Designing a nanobody against a TauD/TfdA-like domain-containing protein

The target is a TauD/TfdA-like domain-containing protein from Gammaproteobacteria.

Target sequence: MLFSAYTEESLSGIGHVVQDIEQVNKYTDGLRERISGLFKSAESRFGVSFSVPSGSYFQIEGPFGLVRANLVYANEGNGTFGRVVLRKHTLDEQGREAWPEIWAFRILKDGDILMGDNGPRLHNSGNTPDEHRNVATQPLVESIVLSAMKPR

Starting nanobody, numbered sequentially along the chain: QVQLVESGGGLVQAGGSLRLSCAASGRTSSLFSIGWFRQAQGKEREFVATISLLLGFTYYTNSVKGRFTISRDDATNTVYLQMNSLKPEDTAIYYCAAQKKFTYDPNMKPEDVDYWGQGTQVTVSS

Folding the sequences together gives this model.
């Protein structure tokens, strides 16, 4: 396989990557705190524990098993965004650990959440009061749990 | 097949309280959420409150926040709407509503409702 050179236009479009990452990062800790709080409020009802292992965005464990979320940054034309990838712990046919991807969502540089890679946009901006941000985060937490429970 | 039966409506003075109940029976395991709508005379049916059945998250229309509380008794498959500090403008027929399909909009819409109750009248006198 031979790779082509990137165009001069494509290369000139990366000038804001560091600034875009900085904008996304303004929202990542707050979002994680809200996700943690919503899982804690549901703990007695559903038996889910929440933690932040080194090198991960978060981890949850519950009746569905163990799910780990990792945050990476990516760029698609309009700019850079955070992508949170959920992986569920399992064993392959040989008894070795495997972490297949089960779902993903995006943290945009304005703080909004994109459900999946191209689904609905949830308003989660820094100017929104904390109470309203918690309500907007509820569908995200329910989606995380639904994805963890989906048969594979 | 899900059946929803409301109870607890009635006449109350402004500032008073009522508790509505919605008893759900049948294939209730197929439901994602249960909530309440209301319809005042001459008006469209409007969303009041909802509770998700998996994680118990609640959402309220702005005019009832702080006054109404939705809750669920898992043992009896009953959803409650505690209505405090009632105002004459809360006068309406209150309908229990159930939704099978997950949606990203916490406002339950009438077109997304799969099952309706018969309604119970709430009248708040001034």
């Amino acid at each position: 396989m031979l790779f082509s050179a990137y165009t001069e236009e494509s290369l000139s479009g990366i000038g804001h990557v560091v600034q875009d990452i900085e904008q996304v990062n303004k929202y990542t800790d707050g979002l994680r705190e809200r996700i943690s709080g919503l899982f804690k409020s549901a703990e007695s009802r559903f038996g889910v524990s929440f933690s932040v292992p080194s090198g991960s965005y978060f981890q949850i464990e519950g009746p569905f098993g163990l799910v780990r979320a990792n945050l990476v940054y990516a760029n698609e034309g309009n700019g850079t965004f955070g992508r949170v990838v959920l992986r569920k712990h399992t064993l392959d046919e040989q008894g070795r650990e495997a972490w297949p991807e089960i779902w993903a969502f995006r943290i945009l540089k304005d703080g909004d959440i994109l459900m999946g890679d191209n689904g609905p946009r949830l308003h989660n901006s820094g100017n929104t009061p904390d109470e309203h941000r918690n309500v907007a985060t509820q569908p995200l937490v329910e989606s995380i749990v639904l994805s963890a429970m989906k048969p594979r | 097949q899900v059946q929803l039966v409301e109870s607890g409506g009635g006449l109350v003075q402004a500032g008073g309280s009522l508790r509505l109940s919605c008893a759900a029976s049948g294939r209730t395991s197929s439901l994602f959420s249960i909530g309440w709508f209301r319809q005042a005379q001459g008006k469209e049916r409007e969303f009041v409150a909802t509770i998700s059945l998996l994680l118990g998250f609640t959402y309220y229309t702005n005019s009832v926040k702080g006054r109404f509380t939705i809750s669920r008794d898992d043992a009896t498959n009953t959803v409650y709407l505690q209505m405090n500090s009632l105002k004459p403008e809360d006068t309406a027929i209150y309908y229990c509503a159930a939704q099978k399909k997950f949606t990203y909009d916490p406002n339950m819409k009438p077109e997304d409702v799969d099952y309706w109750g018969q309604g119970t009248q709430v009248t708040v006198s001034s």

All structures here are predictions, and every change in binding is computed from them rather than measured.

1. What happens when binder leucine 54 changes to phenylalanine and phenylalanine 57 to arginine? The predicted effect is strongly negative. In the starting design's CDR2 loop, Leu54 rests against target Phe46 and Val145, while Phe57 covers target Leu38, Gln138, Val141 and Glu142. The candidate cannot be placed reliably, so its contacts are unknown. Extra bulk or a new charge may suit this largely nonpolar helical surface poorly.

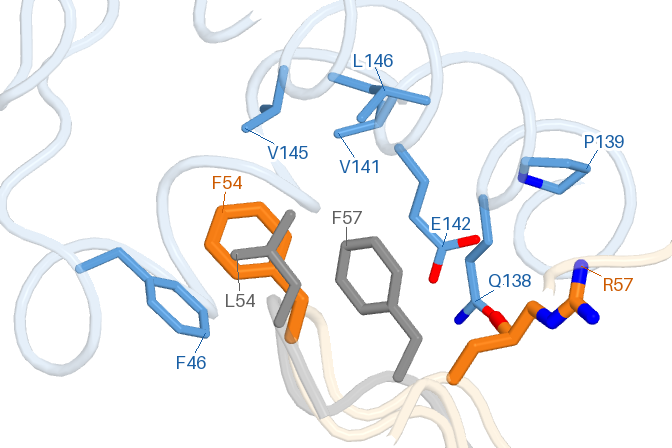
Binder leucine 54 to phenylalanine and phenylalanine 57 to arginine, with old side chains gray, new ones orange, and target residues including Phe46, Glu142 and Val145 blue. Throughout, dashed lines are the polar contacts of just the one model drawn; the discussion ignores those that don't recur across predictions.

2. How does the binder fare with serine 52 changed to histidine and phenylalanine 57 to glutamate, both in CDR2? This pair has a large negative predicted effect. Ser52 originally forms a hydrogen bond with target Glu142, which Phe57 also touches. No dependable binding position emerges. Glutamate could bring a repelling charge toward target Glu142 while giving up the ring's broad contact, though histidine may contribute too.

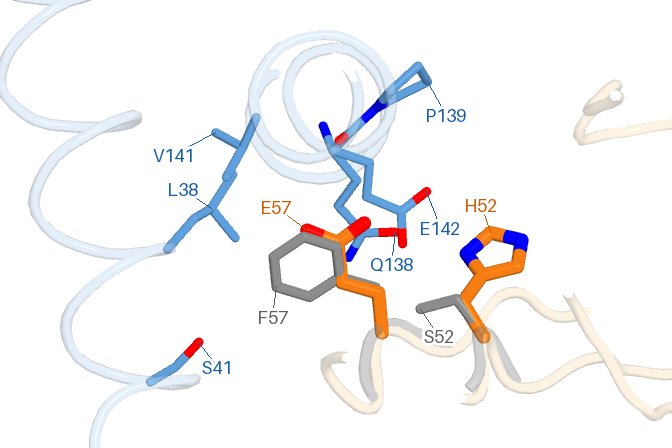
Binder serine 52 to histidine and phenylalanine 57 to glutamate, overlaid on the earlier pose with target Leu38, Gln138 and Glu142.

3. What about changing binder leucine 55 to tyrosine in CDR2 and tyrosine 104 to methionine in CDR3? The effect is predicted to be sharply negative. Leu55 sits among target Ala42, Phe46, Val141 and Glu142, and Tyr104 lies against the target's strand residues Met115 and Pro120. The candidate's placement is uncertain. Crowding at position 55 and loss of the flat ring at 104 are both plausible causes.

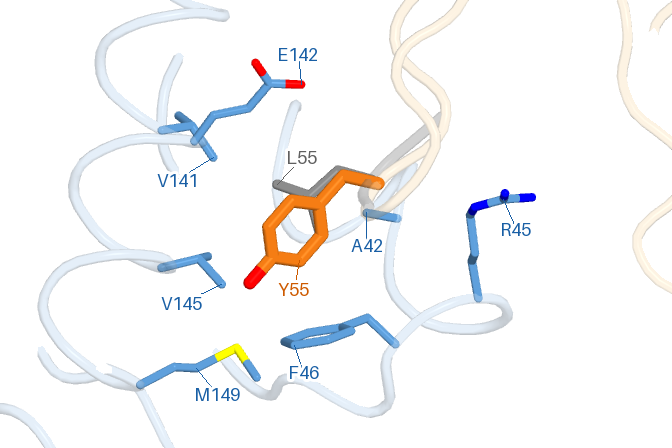
Binder leucine 55 to tyrosine, overlaid on the earlier pose with target Ala42, Phe46, Val141 and Glu142.

4. What follows from changing binder serine 52 to histidine and glycine 56 to tyrosine? The predicted effect is very negative. In the starting design, Ser52 bonds to target Glu142 and Gly56 only grazes target Arg45. The new side chains cannot be located with confidence. Glycine takes little room and permits tight turns, so tyrosine might distort CDR2, but its effect cannot be separated from that of histidine.

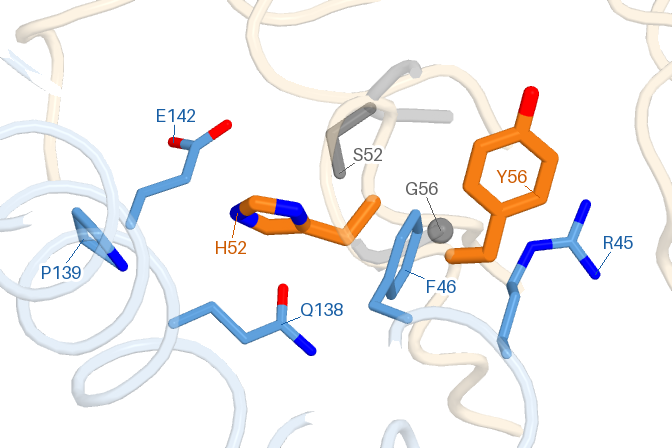
Binder serine 52 to histidine and glycine 56 to tyrosine, with target Arg45, Phe46 and Glu142.

5. How does the design respond to changing binder leucine 54 to isoleucine and phenylalanine 102 to isoleucine? A negative effect is predicted. Leu54 contacts target Phe46 and Val145, while Phe102 in CDR3 meets target Pro139 and Leu146. Both replacements remain hydrophobic, yet the candidate has no trustworthy docked arrangement. Shape may matter, since isoleucine branches closer to the backbone than either original residue.

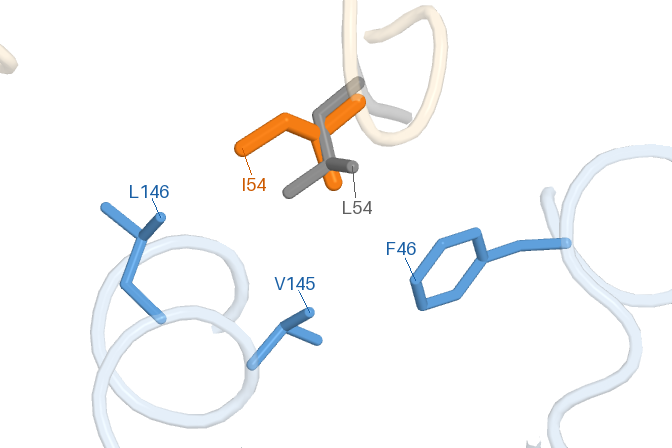
Binder leucine 54 to isoleucine, with target Phe46, Val145 and Leu146.

6. What if binder leucine 54 changes to phenylalanine and leucine 55 to glycine? The predicted effect is strongly negative, and the starting design remains the best design so far. Together the leucines cover a patch that includes target Ala42, Phe46, Val141 and Val145. How the candidate sits is unclear. Glycine removes a side chain from this patch, and a larger neighbor probably cannot fill the same space.

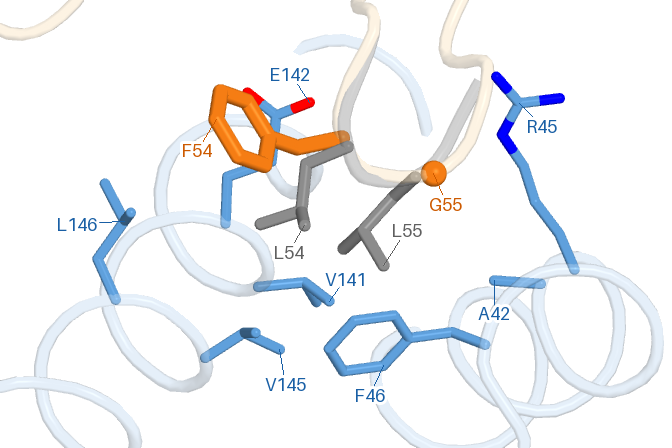
Binder leucine 54 to phenylalanine and leucine 55 to glycine, overlaid on the earlier pose with target Ala42, Phe46, Val141 and Val145.

7. What comes of changing binder serine 52 to arginine and tyrosine 59 to arginine, both in CDR2? The predicted effect is positive, and both changes carry forward. Arg52 lies against target Glu142 and forms a salt bridge where serine made a hydrogen bond. Arg59 keeps tyrosine's contact with target Val135, while binder Leu54 and Phe102 now also reach Glu142. The charge pairing is a likely explanation, although this candidate alone cannot establish it.

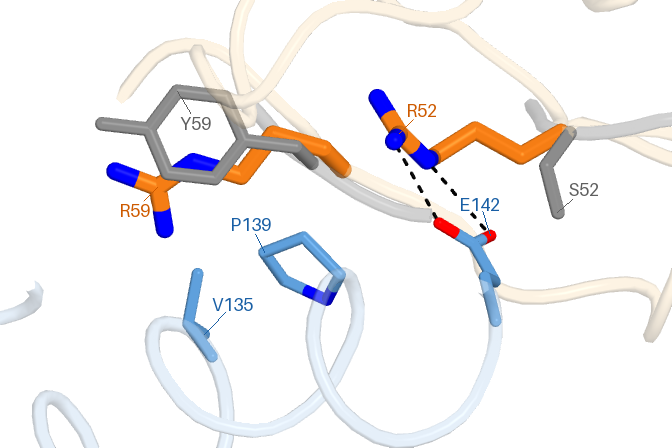
Binder serine 52 to arginine and tyrosine 59 to arginine, with target Val135, Pro139 and Glu142.

8. What happens on changing binder serine 29 to aspartate and arginine 59 back to tyrosine? The predicted effect is about neutral, so neither change is kept. Position 29 in CDR1 makes no lasting target contact in either form, and both residues at 59 touch target Val135. Since restoring tyrosine makes little difference, Arg52 probably accounts for the previous gain.

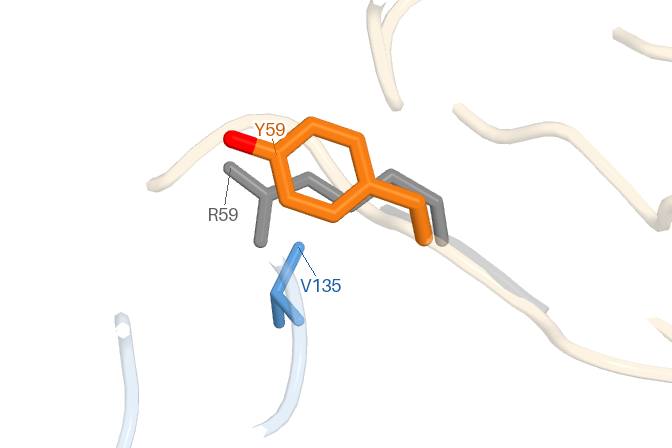
Binder arginine 59 to tyrosine, with target Val135.

9. How does the binder fare with phenylalanine 102 changed to leucine and proline 106 to phenylalanine, both in CDR3? With a positive predicted effect, this becomes the best design so far. Phe106 keeps proline's contact with target Val135 and extends to His132. Leu102 still touches target Glu142 but gives up Pro139 and Leu146, and binder Leu54 loses target Phe46. The new ring's reach may outweigh these losses, but neither change is tested alone.

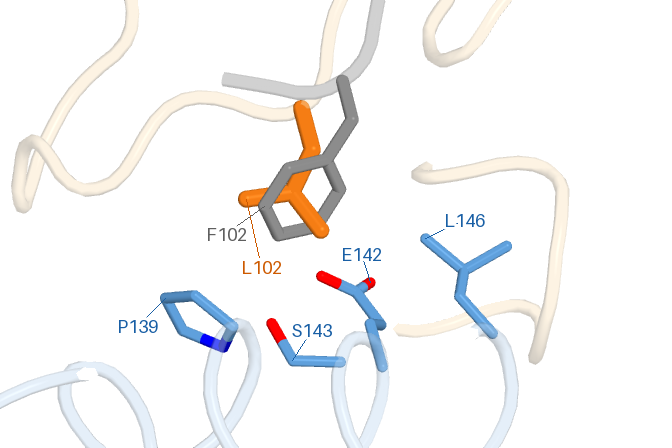
Binder phenylalanine 102 to leucine, with target Pro139, Glu142 and Leu146.

10. What about changing binder arginine 52 to aspartate and glycine 56 to alanine? The predicted effect is negative, and both are dropped. Asp52 still touches target Glu142, but two negative charges now sit together in place of the salt bridge. Ala56 leans on target Arg45, which glycine only brushed, and binder Leu54 trades target Glu142 for Phe46. Charge reversal is the likeliest cause, though alanine may share in it.

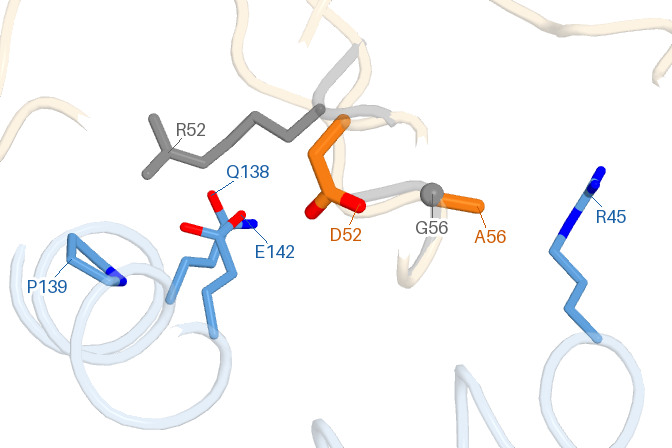
Binder arginine 52 to aspartate and glycine 56 to alanine, with target Arg45 and Glu142.

11. What results from changing binder phenylalanine 32 to tyrosine in CDR1 and glycine 56 to histidine in CDR2? A strongly negative effect is predicted, so neither stays. Tyr32 keeps the contact with target Glu142 and adds a hydrogen bond, while His56 presses against target Arg45 and bonds to it. However, binder Asp74 loses its salt bridge to Arg45, and binder Leu55 and Leu102 lose target Val141 and Glu142, respectively. The new hydrogen bonds apparently fail to repay the disruption.

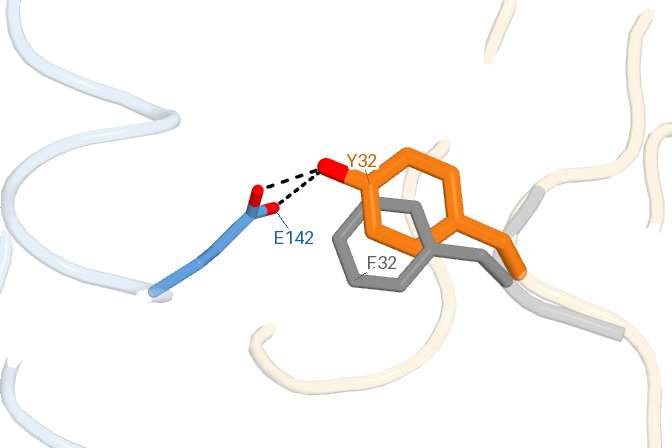
Binder phenylalanine 32 to tyrosine, with target Glu142.

12. What if binder arginine 59 changes to glutamine and asparagine 107 to proline? The effect is predicted to be positive, and both join the best design so far. Gln59 stays against target Val135 and adds a hydrogen bond to Gln138, a natural partner for its amide. Position 107 in CDR3 has no persistent target contact before or after, and binder Leu102 loses target Glu142. The added bond may explain the gain, though proline could also stiffen its loop.

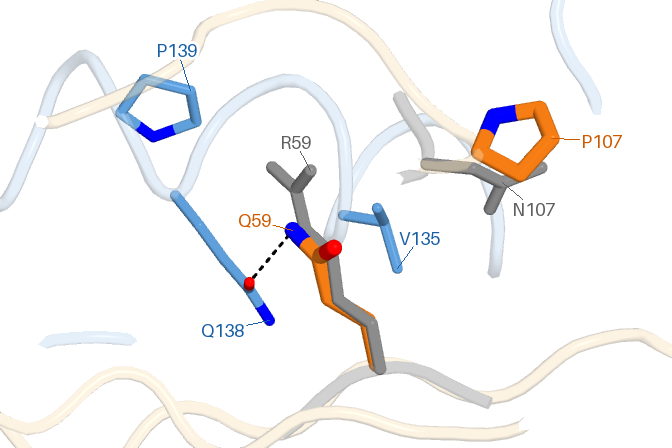
Binder arginine 59 to glutamine and asparagine 107 to proline, with target Val135, Gln138 and Pro139.

13. What follows from changing binder threonine 28 to valine in CDR1 and glutamine 99 to glycine in CDR3? The predicted effect is roughly neutral, and neither is retained. Neither position engages the target consistently, with the old residues or the new. Binder Phe106 regains a contact with target Histidine 132, absent from the best design so far, without an evident benefit.

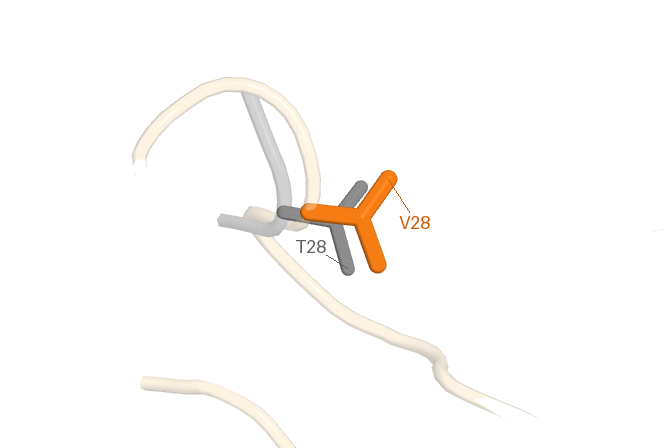
Binder threonine 28 to valine, with no target residue near enough to draw.

14. How does the design respond to changing binder phenylalanine 57 to valine and leucine 102 to asparagine? The predicted effect is heavily negative, and the pair is discarded. Phe57 spans target Leu38, Gln138, Val141 and Glu142, while Leu102 now rests on target Pro139. The candidate's binding position is unresolved. Valine is probably too short to replace the ring, and polar asparagine may be a poor partner for proline.

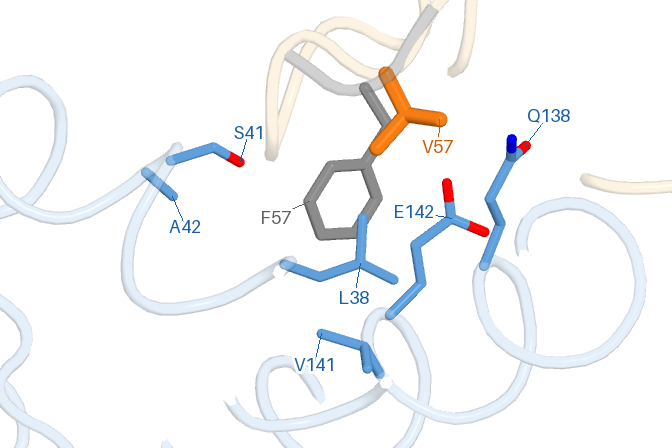
Binder phenylalanine 57 to valine, with target Leu38, Gln138, Val141 and Glu142.

15. What comes of changing binder threonine 28 to valine and lysine 101 to glutamate? Essentially no effect is predicted, and the best design so far stands. Neither position holds a steady contact with the target in either form, which may be why even a charge reversal in CDR3 is tolerated.

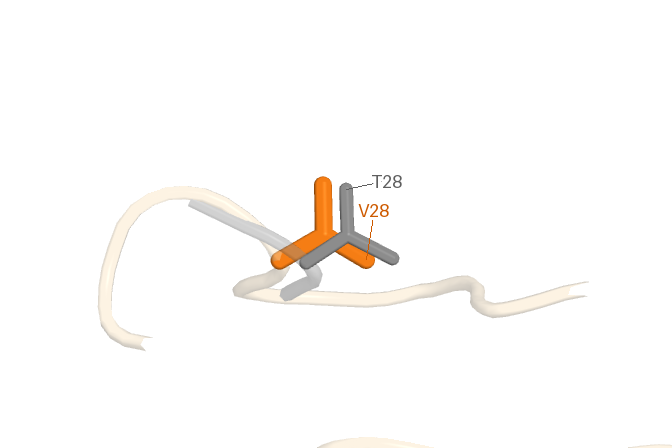
Binder threonine 28 to valine, with no target residue within drawing range.

The best design overall is candidate 12, whose predicted effect relative to the start is strongly positive. It carries serine 52 to arginine, tyrosine 59 to glutamine, phenylalanine 102 to leucine, proline 106 to phenylalanine and asparagine 107 to proline, and its interface is predicted with confidence.

Final sequence: QVQLVESGGGLVQAGGSLRLSCAASGRTSSLFSIGWFRQAQGKEREFVATIRLLLGFTQYTNSVKGRFTISRDDATNTVYLQMNSLKPEDTAIYYCAAQKKLTYDFPMKPEDVDYWGQGTQVTVSS

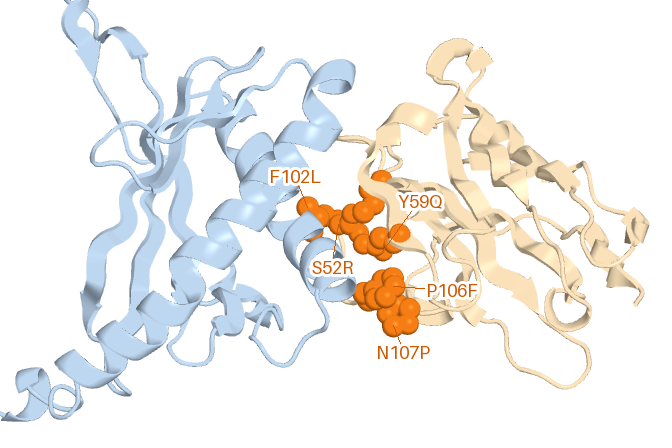
The whole final complex, with the target pale blue, the binder pale orange and side chains that differ from the start as orange spheres.

The predictions favor a binder whose CDR2 lays hydrophobic side chains across the target's helices. Binder Leu54, Leu55 and Phe57 together cover target Leu38, Ala42, Phe46, Val141, Val145 and Leu146. All three, along with binder Phe32, also surround target Glu142, for which a long, positive side chain at binder position 52 appears the best partner among those tried.

Around this core, the favored design has glutamine at 59 to bond with target Gln138. In CDR3, Leu102 meets target Pro139, aromatic Tyr104 covers target Met115, Pro120, Leu122 and Pro139, and Phe106 rests on target Val135. Binder framework residues Lys65 and Asp74 form salt bridges with target Glu131 and Arg45, respectively, though neither is varied here.

The predictions disfavor reshaping binder Leu54 or Leu55, putting a small or charged residue at 57, placing histidine or an acid at 52, and enlarging Gly56. Each warning rests on paired changes, so the blame for any one residue is an inference. Overall, the predictions favor adding polar contacts where they leave the hydrophobic core and existing salt bridges in place.